# A nanobody against phage protein Gp37, change by change

The surface this nanobody covered on Gp37, a phage protein from Brevundimonas, was a patch of strands flanked by loops. It mixed acidic and basic side chains with serines, threonines and a few nonpolar residues. Every structure and binding outcome here was computed, and none was measured.

Target sequence: MSEIVPPVFAQVELAIQERLRAASKQNVLGYALRAMDSLPVDIDDRLGEYVNDFPAAWTVFGGWTVKTERSSGGAEVEARYSVICAARSLRNEGAARFGAGGEVGTYQMVADVVALLLGNDLGLEISPLTLGACQSLYSGAVQGKLKASLFGVSFTTRMTIEAAPADVLQPHPLTDFTTFNAGWLAPAAGDDTPRLETRQTLEAADD

Starting nanobody: QVQLQESGGGLVQPGGSLRLSCAASGTIVSDDSMGWYRQAPGKERELVASIYTDGDTLYAESVEGRFTISRDNVKNTLYLQMNSLKPEDTAMYYCRDILDNSWGQGTQVTVSS

Predicted structure:
């Protein structure tokens, strides 16, 4: 199996998760997070099934908007990431916000997430994270019954989305080949067009 | 290959001014987000100012109102105008192409009476 390098916007989400995980494991927070993954896709429908993962700090990639198209190719974008802080208390929903009896509340979790992420570039080729909105993620009766509190805190950063060279795909029957291609051939000898090195499909050689 | 070369550092008295320059090659300064960073002895490197491709800027709180980042697209050069300098501003100053993770070699700024 070949290794797939994640795109920069995926690397950012993973790096946020790893930074939260490290802070929890190193007891920098004064409490332990039980979940530090991407937000489950069914969370809105099944919040009760996830309360055993509380206190949780889930990540969301919120997409990007284009800021500039670069003259050198590609674009600079502004990407948005959120961390969903979730807590519960056996007492009530208010205690899930403020904390009680050694249980962390979402207000403290939000403050700690901001402290860990604001101004950080995560060791990646991005601008330092800047703070966006903090919003309650209230869902009414379900959260009340579960004595749960959820808050999202957003961050933005700048990154580059790269374009492939203009001639990376040739309009030629090379797509019928099942070969390793060290490069898609450029037009005419002597040009300096960059080539995308790609993995060949190995379906014909498997089995 | 991106190359960044800083200049304009030196010794200056408190309250004085300096302008740092960063000449770039292998990139277009308006095509990438650019920044100035500094590192004082025994401290981590910190962001001083950045300018994004759309012209938005960001300043560290410690320098806001005193420093101004700018660029000259004709000369392909990034600038940092530093006014009202304080001894706390003493550091090695680095130019960075933020999204290419390219750094210059640094220029020393020393503010002392």
């Amino acid at each position: 199996m070949s290794e797939i390098v994640p795109p920069v916007f995926a690397q950012v989400e993973l790096a946020i998760q790893e930074r939260l995980r490290a802070a929890s494991k190193q007891n920098v927070l004064g409490y332990a997070l039980r979940a530090m993954d991407s937000l489950p896709v069914d969370i809105d429908d099944r919040l009760g099934e996830y309360v055993n993962d509380f206190p949780a700090a889930w990540t969301v990639f919120g997409g990007w908007t284009v800021k500039t198209e670069r003259s050198s190719g590609g674009a600079e974008v502004e990407a948005r990431y959120s961390v969903i802080c979730a807590a519960r208390s056996l007492r009530n929903e208010g205690a899930a916000r403020f904390g009680a009896g050694g249980e962390v509340g979402t207000y403290q979790m939000v403050a700690d997430v901001v402290a860990l992420l604001l101004g950080n570039d995560l060791g990646l080729e991005i601008s330092p994270l800047t703070l966006g909105a903090c919003q309650s993620l209230y869902s009414g009766a379900v959260q009340g019954k579960l004595k749960a509190s959820l808050f999202g805190v957003s961050f933005t950063t700048r990154m580059t989305i790269e374009a492939a060279p203009a001639d990376v795909l040739q309009p030629h029957p090379l797509t019928d080949f099942t070969t390793f291609n060290a490069g898609w051939l450029a037009p005419a000898a002597g040009d300096d067009t960059p080539r995308l090195e790609t993995r060949q499909t190995l379906e014909a050689a498997d089995d | 290959q991106v190359q960044l070369q800083e200049s304009g550092g030196g010794l200056v008295q408190p309250g004085g001014s300096l302008r740092l320059s960063c000449a770039a090659s292998g990139t277009i300064v308006s095509d990438d987000s650019m920044g100035w960073y500094r590192q004082a002895p025994g401290k981590e490197r910190e962001l001083v100012a950045s300018i994004y491709t759309d012209g938005d800027t960001l300043y560290a709180e410690s320098v806001e109102g005193r420093f101004t980042i700018s660029r000259d697209n004709v000369k392909n050069t990034l600038y940092l105008q530093m006014n009202s300098l304080k001894p706390e501003d003493t550091a090695m100053y680095y130019c960075r192409d933020i999204l290419d993770n390219s750094w210059g070699q640094g220029t020393q700024v020393t503010v002392s009476s």

Numbering runs sequentially along each chain, without an antibody scheme.

Initially, the binder's CDR1 loop engaged the target's R70, S71, S72 and E76. CDR2 met the target's T68, E76, S127 and R158, while CDR3 reached D121 and E125. Each mutant was built on and compared with the working design, the best so far.

## 1. D31N + Y52P + I98P

This mutant ranked far worse, with no reliable pose. Binder D31 had hydrogen-bonded to the target's R70, S71 and S72, and Y52 had rested against target S127 and R158. Losing a charge while putting prolines into CDR2 and CDR3 may have disturbed all three loops.

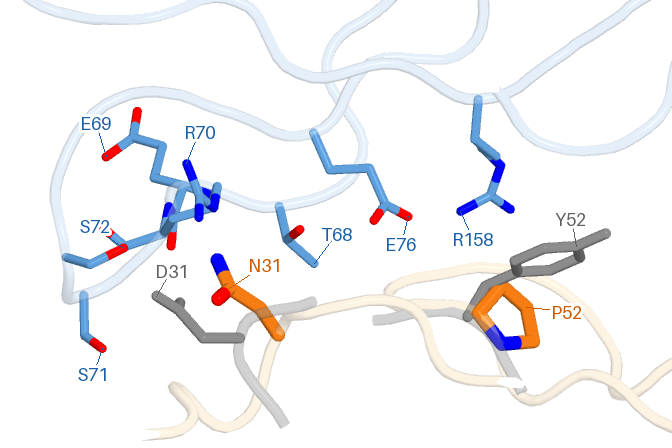
D31N and Y52P on the earlier pose near target R70, S71, S72 and R158, with old side chains gray, new ones orange and target residues blue. Each close-up shows one of several predicted models, with close polar atoms joined by dashes; the text counts only contacts that most of the models share.

## 2. S33K + T53Y + L58P

The result was a large predicted loss, and no convincing complex emerged. Binder S33 and T53 had both hydrogen-bonded to target E76, with T53 also bonding to T68. Lysine and tyrosine may have been too bulky there, though the proline at the peripheral position 58 could also have hurt.

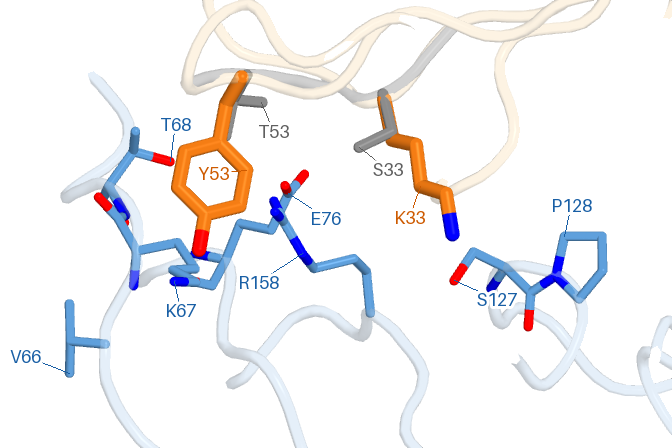
T53Y and S33K laid onto the earlier pose, near target T68 and E76.

## 3. D31E + Y52A + L58G

This combination was expected to be a much weaker binder, and could not be placed with confidence. Glutamate kept D31's charge but lengthened its reach, perhaps overshooting the target's S71 and S72. Alanine removed the ring that had lain against target R158, and L58 had only grazed target T130.

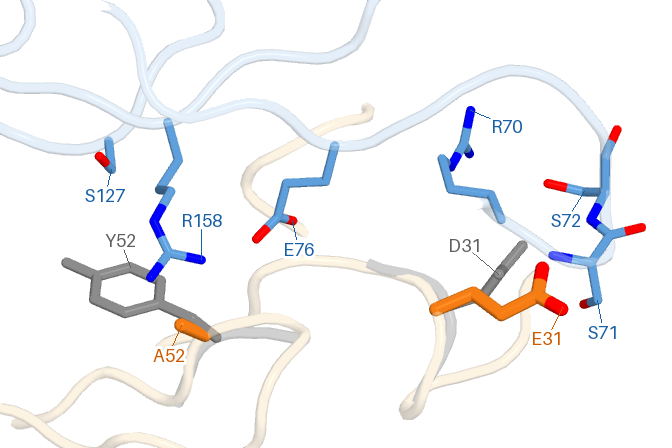
D31E and Y52A on the earlier pose, beside target R70, S71, S72 and R158.

## 4. I28T

The ranking was essentially unchanged, so the starting design stayed. Binder I28, in CDR1, had only brushed target S71, and threonine made no consistent contact. Although the pose shifted, the smaller branched side chain appeared tolerable.

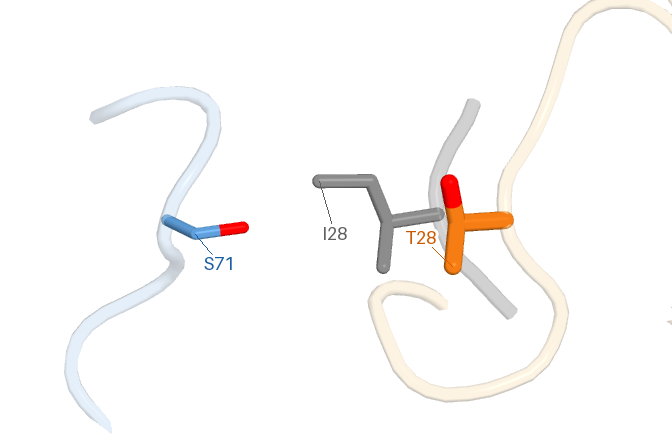
I28T beside target S71.

## 5. L99K

This change brought a large predicted gain. In CDR3, leucine had hardly reached the target's E125 and T160. Lysine lay against target R70, T160 and E162 and formed a salt bridge with E162, a good use of a long chain with a charged tip.

The pose also shifted: framework residue Y37 settled against target P128, and binder R96 gained hydrogen bonds to the backbone of target L124 and I126. The benefit probably included this reseating. L99K entered the working design.

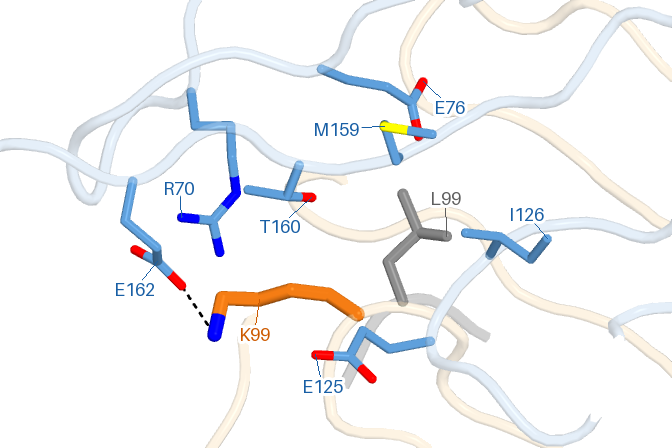
L99K among target R70, E125, T160 and E162.

## 6. I28T + K99F + N101Q

Together these changes ranked far worse. Phenylalanine nestled against the target's E76, I126, R158, M159 and T160, but gave up the E162 salt bridge. Binder Q101 touched target E125 as asparagine had, while D31 lost its hydrogen bonds to the backbone of target S71 and S72. The new packing apparently could not make up for the missing polar contacts.

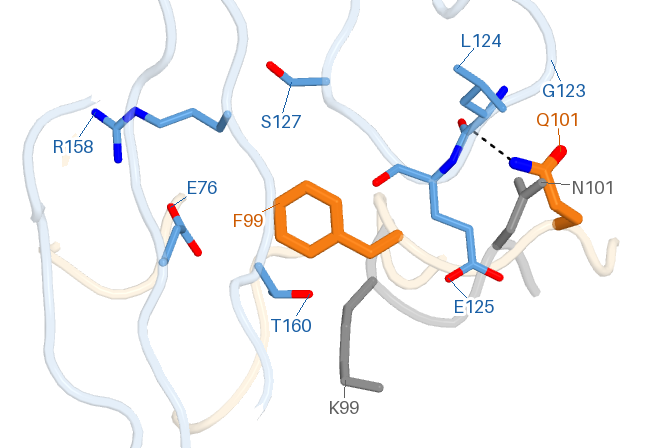
K99F and N101Q near target E76, E125, R158 and T160.

## 7. Y52K + R96L + K99N

A much weaker binder was predicted, without a dependable pose. The changes removed the side chains that formed salt bridges with target D121 and E162, and put a positive charge where Y52 had met the target's positive R158. Any of these could have contributed.

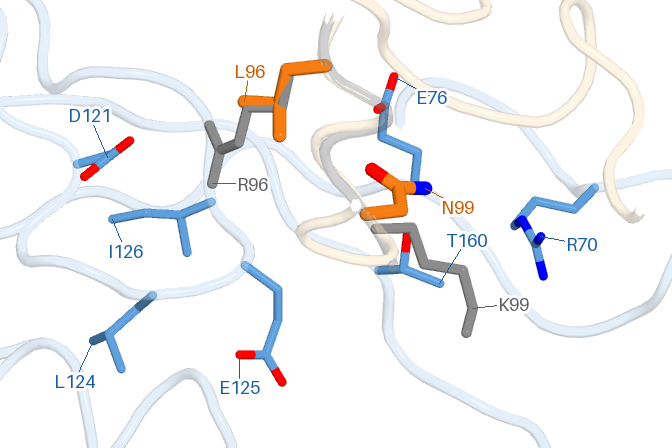
K99N and R96L on the earlier pose, near target R70, D121, I126 and T160.

## 8. R96I

On its own, R96I caused a large predicted loss and left the pose unresolved. This CDR3 arginine had paired with target D121 and hydrogen-bonded to the backbone of L124 and I126. Isoleucine's side chain can do neither, which suggests that R96 anchored the binder on this target loop.

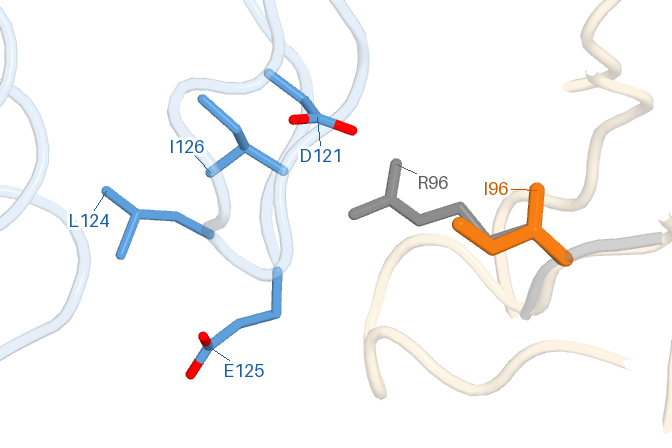
R96I laid onto the earlier pose, facing target D121, L124 and I126.

## 9. D32N + I98L + K99L

The mutant ranked worse. At binder position 32, a salt bridge with target R70 became a hydrogen bond. I98 had packed against target I126 and S127, whereas leucine only skimmed them. L99 found other packing but no bridge to target E162. The Y37 contact and R96 backbone bonds that had arrived with lysine also vanished, consistent with K99 supporting that pose.

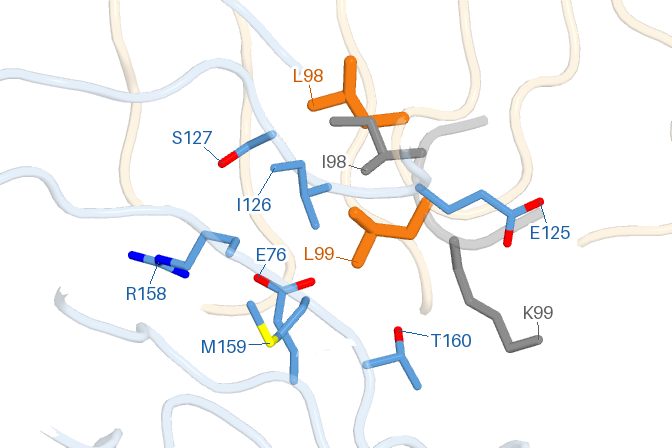
K99L and I98L near target E76, I126, S127 and R158.

## 10. I28G

Glycine here was expected to make a much weaker binder. Like threonine, it had no lasting target contact, but nearby binder D31 lost its packing on target S71 and its bonds to the backbone of S71 and S72. Position 28 may help shape CDR1, with a branched residue providing a stiffness that glycine lacks.

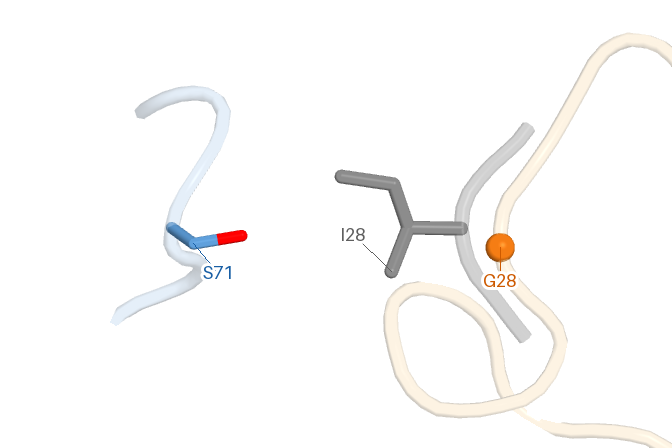
I28G next to target S71.

## 11. D31T + S33A + T53H

The predicted loss was large, and no pose was trustworthy. Binder D31 lost its carboxylate beside target S71 and S72, S33 lost the hydroxyl that served target E76, and T53 became a bulky ring against target T68. The separate costs could not be untangled.

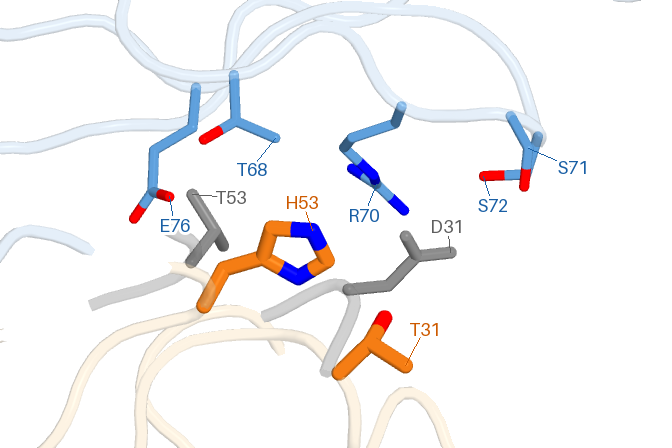
D31T and T53H with target T68, R70, S71, S72 and E76.

## 12. D32Y + L58G + R96G

This mutant ranked far below the working design and gave no credible complex. The side chains that bridged to target R70 and D121 were both gone. Given the R96I result, removing the arginine may have been enough, so little could be learned about the other changes.

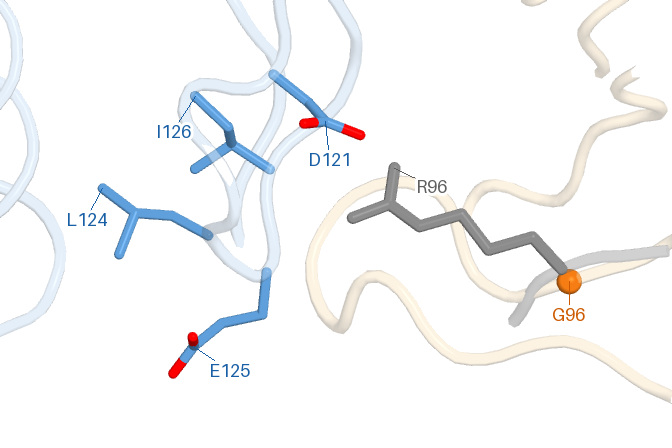
R96G on the earlier pose, opposite target D121, L124 and I126.

## 13. I98N

A large predicted loss followed this single change. Asparagine still touched target I126 but no longer packed against S127, and binder K99 lost its contact with target R70. A polar amide was probably a poor partner for the hydrophobic I126.

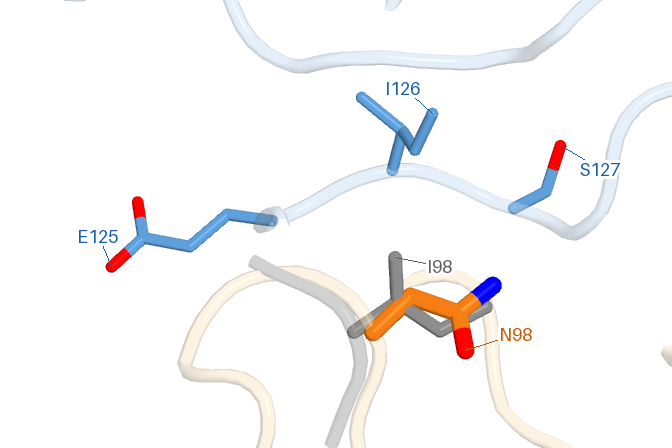
I98N beside target E125, I126 and S127.

## 14. I28T + Y52F + I98V

This trio was expected to be a stronger binder. F52 kept a ring against target R158 and V98 kept a nonpolar contact with target I126, though both let go of S127. T28 had no regular target partner. Elsewhere, binder D31 gained a salt bridge with target R70 while losing its packing on S71, and R96 added packing against target D121.

These conservative swaps may have let the charged pairs settle better, but none can be credited alone. All three were carried forward.

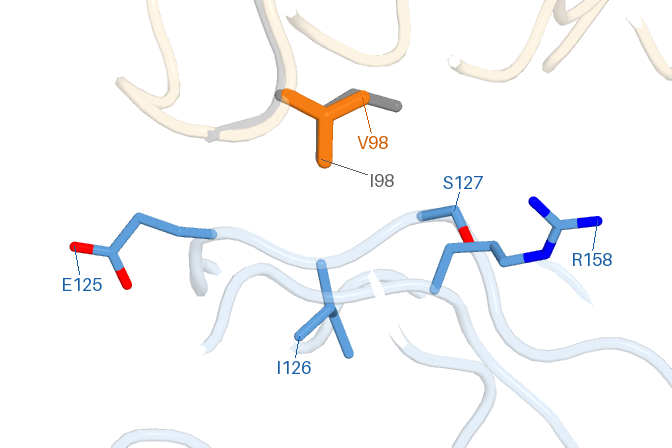
I98V near target I126, S127 and R158.

## 15. D32N + R96Q + V98M

Against the updated working design, this ranked far worse, with no secure placement. Neutral amides replaced the binder's charged partners for target R70 and D121, and a longer side chain faced target I126. Glutamine can donate hydrogen bonds but cannot reproduce arginine's salt bridge, a plausible part of the loss.

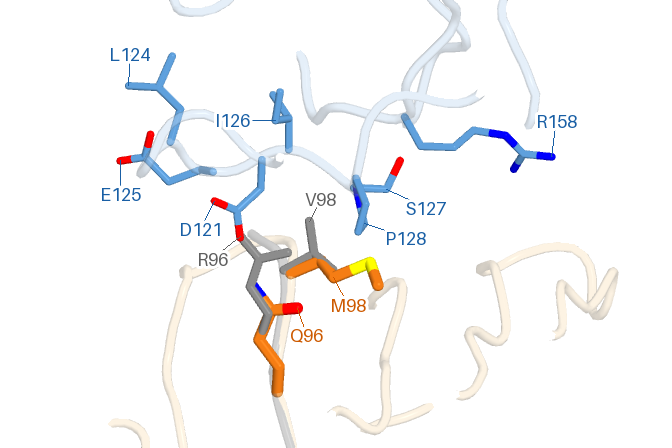
R96Q and V98M on the earlier pose, near target D121, L124, I126 and S127.

## 16. S33Q + F52E + R96F

The prediction was for a much weaker binder, in a different pose. The old contacts with target E76, R158 and D121 disappeared from these positions. Instead, binder F96 leaned on target L90, while Q33 and E52 grazed target K145. Glutamate might have seemed a natural partner for R158, but that pairing did not appear.

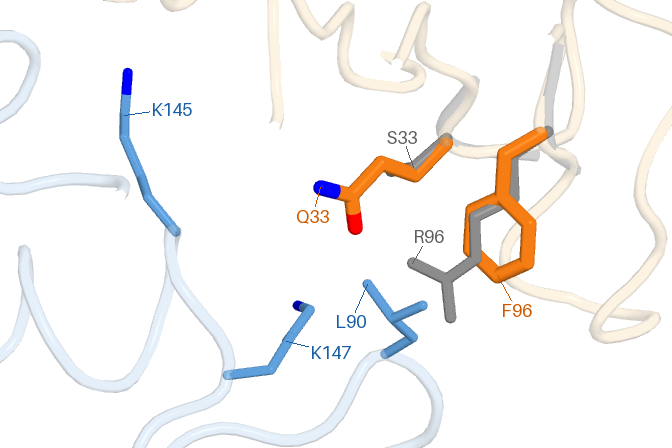
R96F and S33Q with the old binder laid onto the new pose, near target L90, K145 and K147.

## What this target wants from a binder

The best design was mutant 14, carrying I28T + Y52F + I98V + L99K. It ranked far better than the start, with moderate confidence in its modelled interface.

Final sequence: QVQLQESGGGLVQPGGSLRLSCAASGTTVSDDSMGWYRQAPGKERELVASIFTDGDTLYAESVEGRFTISRDNVKNTLYLQMNSLKPEDTAMYYCRDVKDNSWGQGTQVTVSS

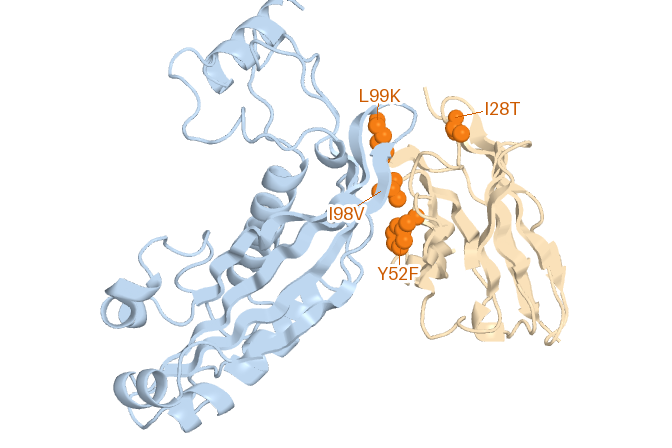
The final complex, with the target pale blue, the binder pale orange and side chains that differ from the start as orange spheres.

The predictions favored matching the target's scattered charges. In CDR3, that meant arginine at 96 for target D121 and the neighboring backbone, and lysine at 99 for target E162, despite its closeness to the positive R70. Single changes supported both choices.

The best design also kept D31 and D32 against target R70, and the small hydroxyl residues S33 and T53 against target E76. Binder D54 and D56 paired with target R158, although D54 lay near the like-charged E76. These positions were changed only in combinations or not at all, so their individual importance is less certain.

For packing, the predictions favored an aromatic ring at 52 against target R158 and valine or isoleucine at 98 against target I126, with framework Y37 and L47 on target P128. Position 28 accepted threonine or isoleucine.

The clearest things to avoid were replacing R96, putting asparagine at 98 and putting glycine at 28. Mutants that gave up K99, added prolines or enlarged residues 33 and 53 also ranked worse, though always alongside other changes.